Side-chain swaps in a nanobody against a Lactobacillaceae pathogenicity island protein

Target, a pathogenicity island protein from Lactobacillaceae (possibly a single domain of it): MNPKQIEEEMYNYIREHDATSFVELEQLFDRLNYDYHGGLEIGVHGQRNLSFWFDWSSDAVQIFDNVITRPDVAMQISSPMIYLIDGAVPSLPVAKTDREYKYPHWLPIVFTVNHKQALS

Starting nanobody, numbered sequentially rather than by an antibody scheme: QVQLVESGGALVQPGGSLRLSCAASGFTVSNYDMRWYRQAPGKEREWVATIYGDSGDTAYEDSVKGRFTISRDDARNTVYLQMNSLKPEDTAVYYCAKMGDDPSPLLSTASWGQGTQVTVSS

Computed backbone of the complex, before any changes:
Amino acid sequence: MNPKQIEEEMYNYIREHDATSFVELEQLFDRLNYDYHGGLEIGVHGQRNLSFWFDWSSDAVQIFDNVITRPDVAMQISSPMIYLIDGAVPSLPVAKTDREYKYPHWLPIVFTVNHKQALS
Amino acid sequence: QVQLVESGGALVQPGGSLRLSCAASGFTVSNYDMRWYRQAPGKEREWVATIYGDSGDTAYEDSVKGRFTISRDDARNTVYLQMNSLKPEDTAVYYCAKMGDDPSPLLSTASWGQGTQVTVSS
Repeated sequence: MNPKQIEEEMYNYIREHDATSFVELEQLFDRLNYDYHGGLEIGVHGQRNLSFWFDWSSDAVQIFDNVITRPDVAMQISSPMIYLIDGAVPSLPVAKTDREYKYPHWLPIVFTVNHKQALS
Repeated sequence: QVQLVESGGALVQPGGSLRLSCAASGFTVSNYDMRWYRQAPGKEREWVATIYGDSGDTAYEDSVKGRFTISRDDARNTVYLQMNSLKPEDTAVYYCAKMGDDPSPLLSTASWGQGTQVTVSS
């Protein structure tokens, strides 16, 4: 499956499964037989002490970036409890907002597709 | 290409000391925030220490304050973690990380090395 096909599968998954987590995206990659593992930390633009997720390849991060920058895809800060159910919680202090922090924090997020704002 | 190679991990007795090295290539370490993380088997990765690229200031996770020191040698393009008063709880694979640029409107990325094993046991 080429990168564009994986990108569309990710978008469609988020569209069909409101409030999608990084863990669900990893499960999707596994079902597609796509190896997303790598050495990159995915951080918050302009925020030196906020991270979204860990251990993805540069190719996987590029696919993800192409999806989340679509105008109808939104990110929302979430409860870490969504991630605790799967047992995949980073061992950093949890950020409750996207404010500036003085040392590393994990910002738990989920993804949605907003069907009403596809043109804005 | 960015490469980070950790070394210096070893088996050491409780109370001992160890210095880890992170040799960097493909970028200048003093231009970036550099971090150490660690991960024990079956546990989540945890942040250990940061050295900030712009100021050279350092920050530490509470359990290692006063025992560990992050530093860098700009001439060798290398980051260090001096670990003193080691405890069995410090047993983990230690990873060096280059904190990233902001290459997109929403994301930044950081690169990690392959890690070096530190084992503290009698």

Every structure and binding effect below is computed, not measured.

1. The binder swap Ser104→His alters a CDR3 serine that hydrogen-bonds to target Asp65 and, through its backbone, to target His45. Bearing this swap, the binder is predicted to bind less strongly than its parent, the starting design. The variant cannot be placed reliably on the target, so its contacts are unknown. An imidazole ring may be too bulky for the spot the hydroxyl occupies, and the serine stays.

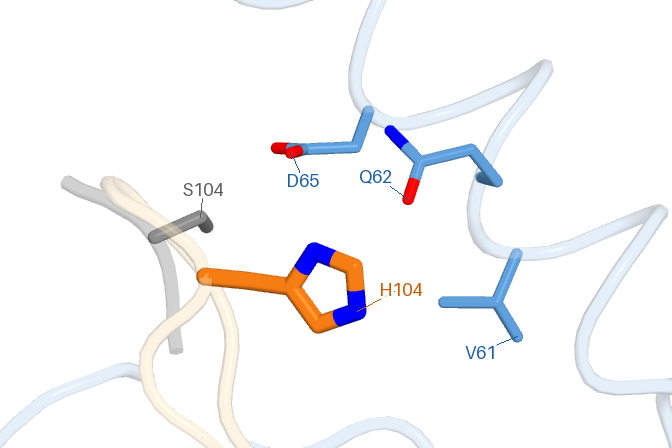
Ser104→His near target Val61, Gln62 and Asp65, with the old side chain gray, the new one orange and target residues blue. Dashes in these pictures mark polar contacts in a single prediction; the description keeps to bonds found in a majority of the models.

2. Asp54→Gln replaces a CDR2 aspartate that forms a salt bridge with target Arg48. The predicted outcome for binding is essentially no change. Gln54 makes no lasting contact, while binder Tyr52 now rests against target Asn49. The bridge may be dispensable because binder Asp33 also pairs with that arginine. The swap is not kept.

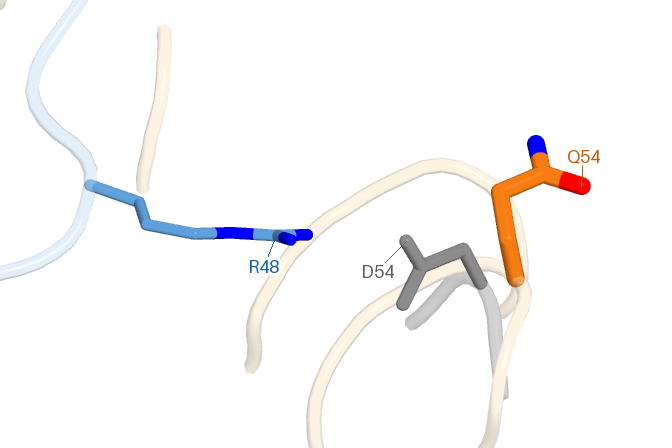
Asp54→Gln, shown with target Arg48.

3. Asp102→Val puts a branched hydrocarbon in place of a CDR3 aspartate that lies against target His45. My read of the prediction is that there is probably no real difference in affinity. Valine touches the same histidine, suggesting that this contact needs no negative charge, while binder Leu106 loses touch with target Met75. The parent is unchanged.

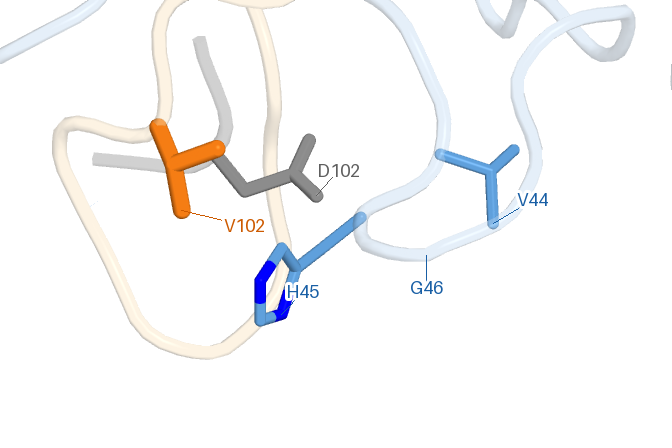
Asp102→Val beside target Val44, His45 and Gly46.

4. Leu106→Phe enlarges a CDR3 residue that contacts target Ile68, Thr69 and Met75 and shares a backbone hydrogen bond with target His45. In this variant, modelled binding is about as strong as in the parent. Phenylalanine keeps the backbone bond and the contacts with the target helix at Ile68 and Thr69, but loses Met75. The extra hydrophobic bulk appears to buy nothing, and leucine remains.

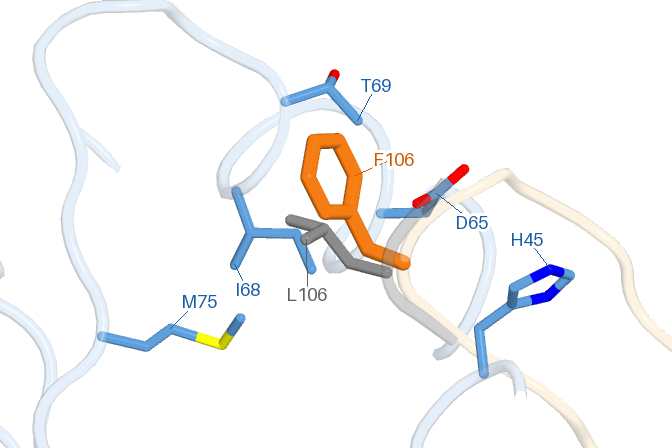
Leu106→Phe among target His45, Asp65, Ile68, Thr69 and Met75.

5. Pro103→Leu changes a CDR3 proline that has no persistent contact with the target. The variant's predicted affinity increases. Leu103 reaches Val61 on the target helix, and the loop's hydrogen bonds rearrange. Binder Asp102 and the Pro105 backbone now bond to target His45 in place of the Ser104 backbone, and binder Thr109 takes over from Ala110 in bonding to the backbone of target Glu41. The gain could come from the new hydrophobic contact, from releasing proline's constraint on the loop, or from both. This variant becomes the parent.

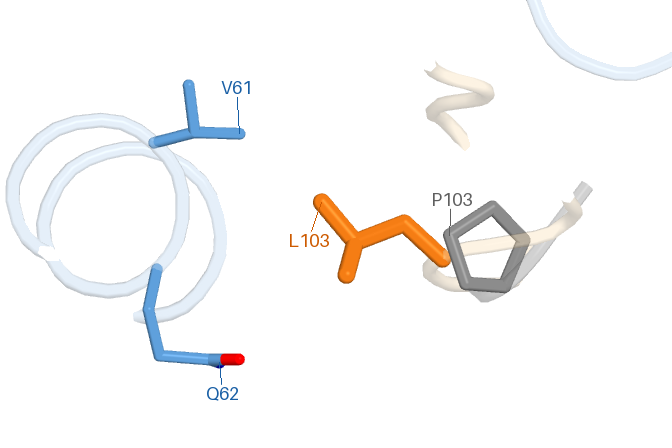
Pro103→Leu with target Val61 and Gln62.

6. Thr109→Pro replaces the CDR3 threonine that now hydrogen-bonds to the backbone of target Glu41. With this substitution, the binder is expected to bind far less strongly. No trustworthy model of the complex emerges. Proline has neither a hydroxyl nor a backbone NH, and its ring plausibly distorts a segment that runs along a target strand. The swap is dropped.

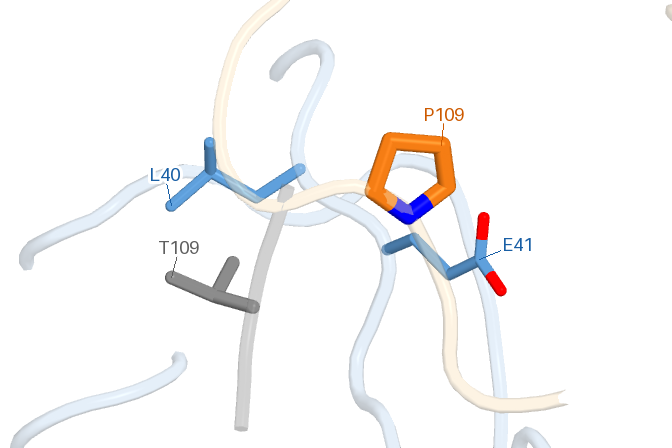
Thr109→Pro, laid onto the parent's pose, with target Leu40 and Glu41.

7. Ser104→Asn exchanges the binder serine bonded to target Asp65 for a larger polar residue. The computed result is a decline in binding. The variant's placement is too uncertain to assign contacts. Asparagine, like histidine, can donate a hydrogen bond, so that ability alone seems insufficient and serine's small size and short reach may matter too. The parent stands.

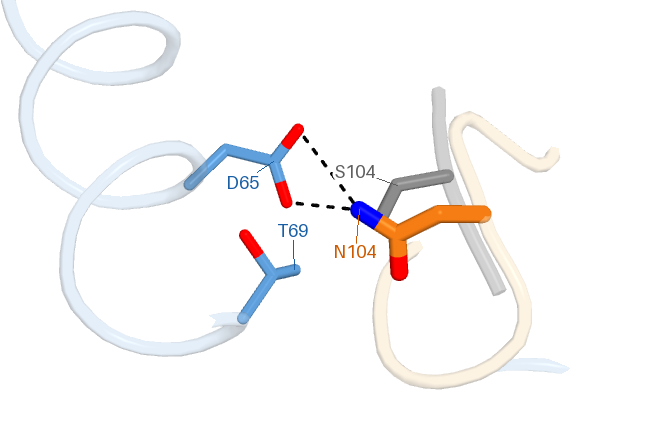
Ser104→Asn near target Asp65 and Thr69.

8. Ala110→Gly removes the methyl group from a CDR3 residue that only grazes target Leu40 and Glu41. I read the prediction as a probable gain in affinity. Gly110 restores the backbone-to-backbone hydrogen bond with target Glu41. Binder Met99 now touches that glutamate, binder Leu103 meets target Asp65, and the backbone bond to target His45 returns from binder Pro105 to Ser104. Hydrogen bonds from binder Arg35 to target Asn49 and from binder Thr109 to target Glu41 are lost. Glycine's flexibility may let the loop settle more comfortably against the strand. The swap is carried forward.

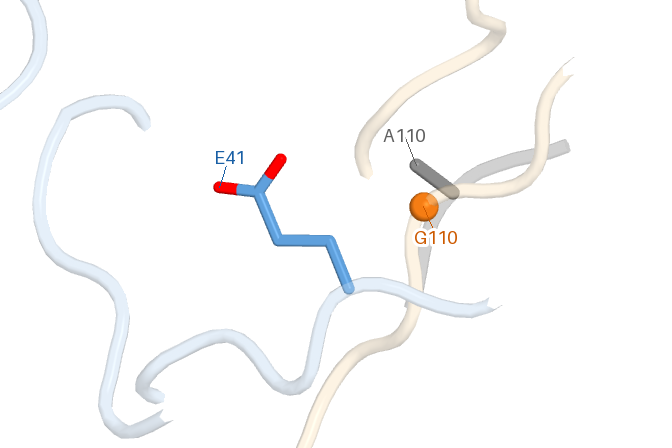
Ala110→Gly beside target Glu41.

9. Arg35→Lys alters a CDR1 arginine that forms a salt bridge with target Glu41, hydrogen-bonds to the backbone of target Arg48 and leans on target Pro104. In this variant, predicted binding is far weaker than in the parent. Lysine retains only the salt bridge, and binder Arg45 loses its backbone hydrogen bond to target Ser91. Charge alone apparently cannot replace the flat guanidinium group, which engages several partners at once. Arginine stays.

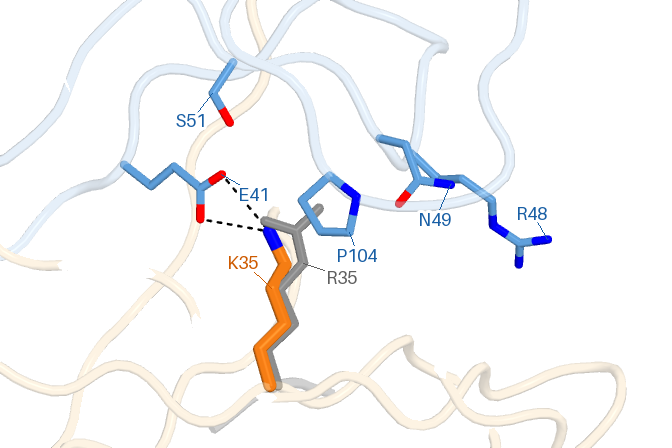
Arg35→Lys with target Glu41, Arg48, Asn49, Ser51 and Pro104.

10. Thr50→Trp places a large aromatic residue at a CDR2 position that just brushes target Pro104. The variant's computed affinity decreases sharply. Trp50 lies against target Tyr103 and Pro104, and binder Asp33 adds packing with target Arg48, so the contacts do not explain the loss. Crowding is one possibility, since binder Trp47 already covers the same tyrosine and proline. The swap is discarded.

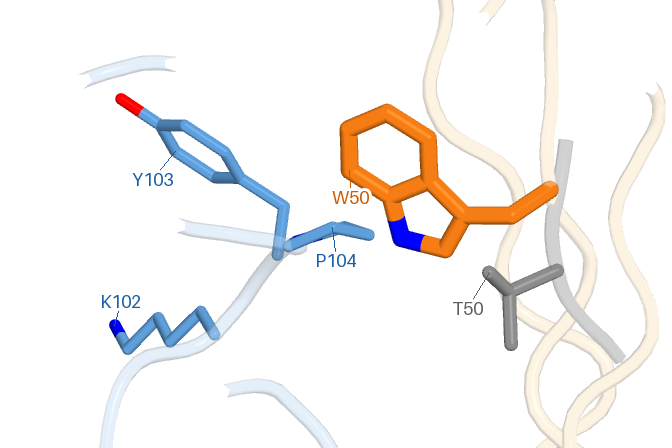
Thr50→Trp alongside target Lys102, Tyr103 and Pro104.

11. Ser104→Ala removes the hydroxyl from the binder serine, which in this parent bonds to target Asp65 and, by its backbone, to target His45. Carrying alanine, the binder is predicted to bind much less strongly. Again, no dependable bound arrangement is found. Excess bulk cannot be the cause here, so the swaps at this position together suggest a need for a compact side chain that can also hydrogen-bond to the aspartate. Serine is retained.

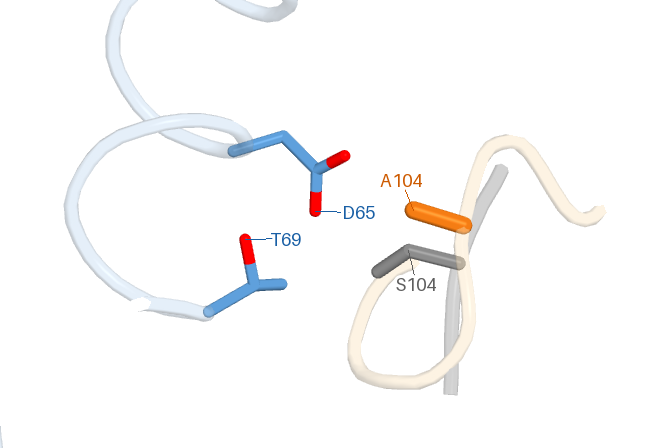
Ser104→Ala near target Asp65 and Thr69.

12. Tyr52→Thr shortens a CDR2 residue that rests on target Arg48 and hydrogen-bonds to target Asn49 and the backbone of target Lys102. The modelled outcome for binding is a decline. Thr52 holds none of these contacts, though binder Asp33 gains packing against target Arg48. Threonine still has a hydroxyl, but probably lacks the reach to deliver it to either target loop. The parent is kept.

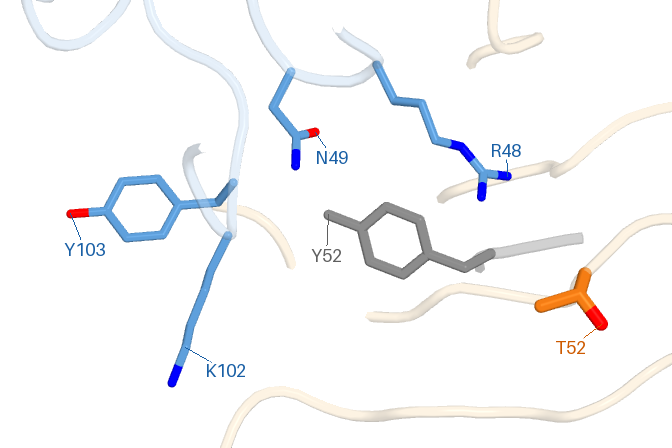
Tyr52→Thr with target Arg48, Asn49, Lys102 and Tyr103.

13. Arg35→Ile puts a nonpolar residue in place of the binder arginine that links target Glu41, Arg48 and Pro104. My read of the computation is a probable loss in affinity. Ile35 has no stable partner, binder Tyr37 loses its hydrogen bond to target Glu41, and binder Met99 shifts from that glutamate to target Arg48. Binder Glu44 and Arg45 gain contacts with target Ser91, which might explain why the loss is smaller than with lysine. Neither replacement reproduces arginine's network, and the parent stays.

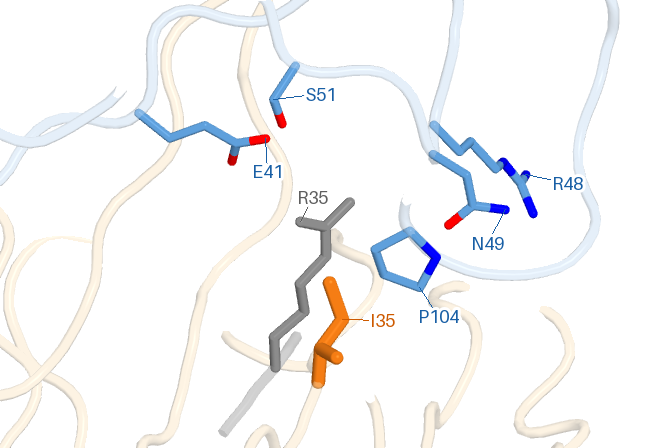
Arg35→Ile with target Glu41, Arg48, Asn49, Ser51 and Pro104.

14. Arg35→Lys/Ser108→Leu changes that same arginine along with a CDR3 serine whose backbone pairs with that of target Gly43. In the double variant, binding is expected to be far weaker than in the parent. Leu108 keeps the backbone bond and adds packing against target Gly43, Val44 and His45. Lys35 again holds only its salt bridge, and backbone bonds from binder Arg45 to target Ser91 and from binder Ser104 to target His45 disappear. Lysine alone is very costly in trial 9, so it probably drives this loss. Leucine does not rescue it, and its own effect is unknown. Neither swap is kept.

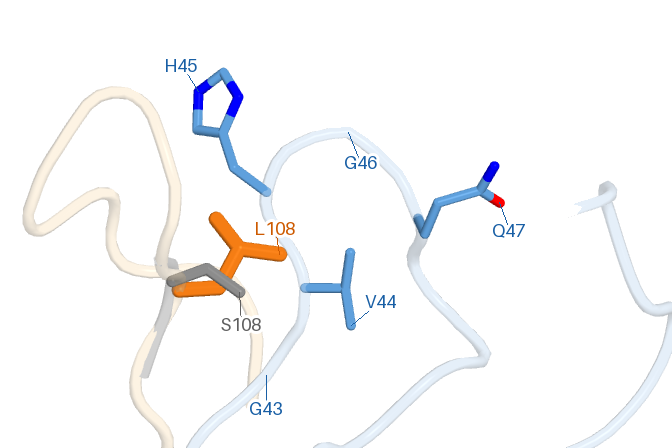
Ser108→Leu beside target Gly43, Val44, His45, Gly46 and Gln47.

15. Asp102→Thr replaces the binder aspartate lying against target His45 with a neutral, polar residue. The variant's predicted affinity increases. Threonine keeps that contact and binder Ser104 loses its backbone bond to the same histidine, so the contacts offer no clear explanation. Valine also removes the charge but makes no real difference in trial 3. Threonine's hydroxyl may matter, or the intervening CDR3 swaps may have changed what this position prefers. This variant is the new parent.

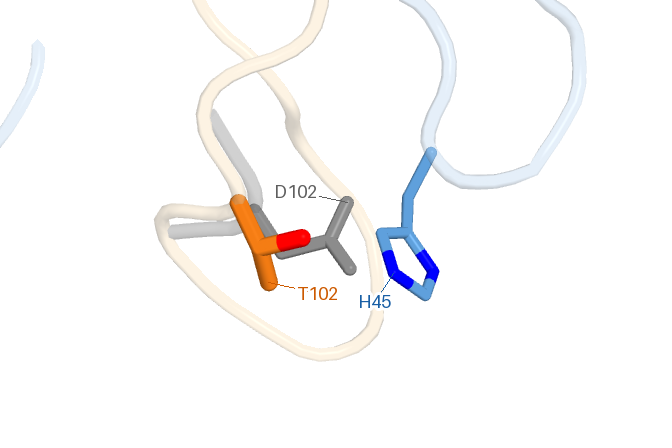
Asp102→Thr next to target His45.

16. Leu107→Ile/Thr109→Ile alters two CDR3 residues: the leucine sits among target Ile42, Phe52, Phe64, Asp65 and Ile68, and the threonine now touches target Leu40. Bearing both swaps, the binder is predicted to bind more strongly. Each isoleucine keeps its predecessor's partners. Ile107 may fit the largely hydrophobic pocket better or favor an extended backbone, while Ile109 offers target Leu40 a more nonpolar surface. Neither swap is tested alone, so the credit cannot be divided. Both are kept.

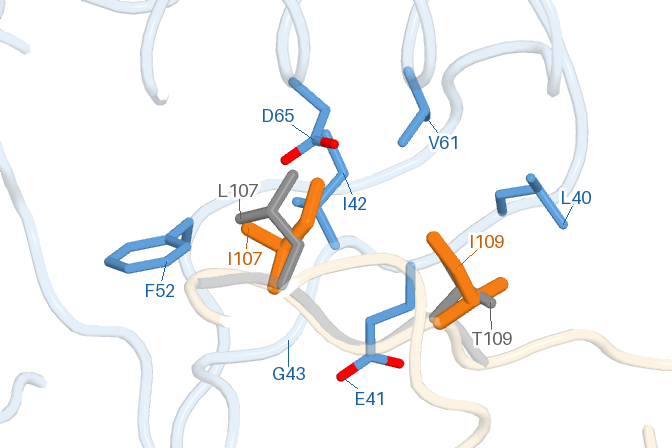
Leu107→Ile/Thr109→Ile with target Leu40, Glu41, Ile42, Gly43, Phe52, Val61 and Asp65.

The best design overall carries Asp102→Thr/Pro103→Leu/Leu107→Ile/Thr109→Ile/Ala110→Gly, all in CDR3. It is predicted to bind far better than the starting nanobody, and its interface is modelled with confidence.

Final sequence: QVQLVESGGALVQPGGSLRLSCAASGFTVSNYDMRWYRQAPGKEREWVATIYGDSGDTAYEDSVKGRFTISRDDARNTVYLQMNSLKPEDTAVYYCAKMGDTLSPLISIGSWGQGTQVTVSS

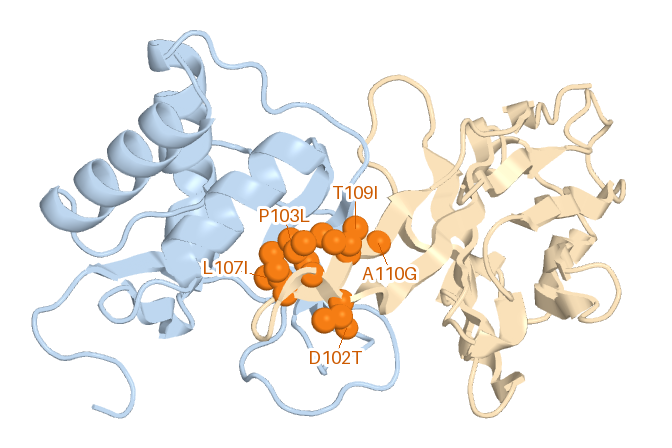
The whole final complex, with the target pale blue, the binder pale orange and side chains that differ from the start as orange spheres.

Against this target, the predictions favor a CDR3 that pairs with the target's backbone, with binder residues 106, 108 and 110 bonding to target His45, Gly43 and Glu41 respectively. Glycine is preferred to alanine at 110. Aliphatic side chains suit the surrounding surface: binder Leu103 and Leu106 against the target helix, Ile107 in the pocket between helix and strands, and Ile109 on target Leu40. Threonine does best at binder position 102, and at 104 serine, bonded to target Asp65, outperforms every replacement tried.

Outside CDR3, the predictions favor keeping binder Arg35 and Tyr52, long side chains that each engage several target residues. The binder's framework also takes part, with Tyr37 on target Glu41, Arg45 on target Asp55 and Trp47 on target Tyr103 and Pro104, though these positions are untested. The salt bridge from binder Asp54 appears optional. The predictions disfavor proline at binder position 109, tryptophan at 50, threonine at 52, and lysine or isoleucine at 35. Neither preserving a charge nor adding contacts is enough by itself to maintain predicted affinity.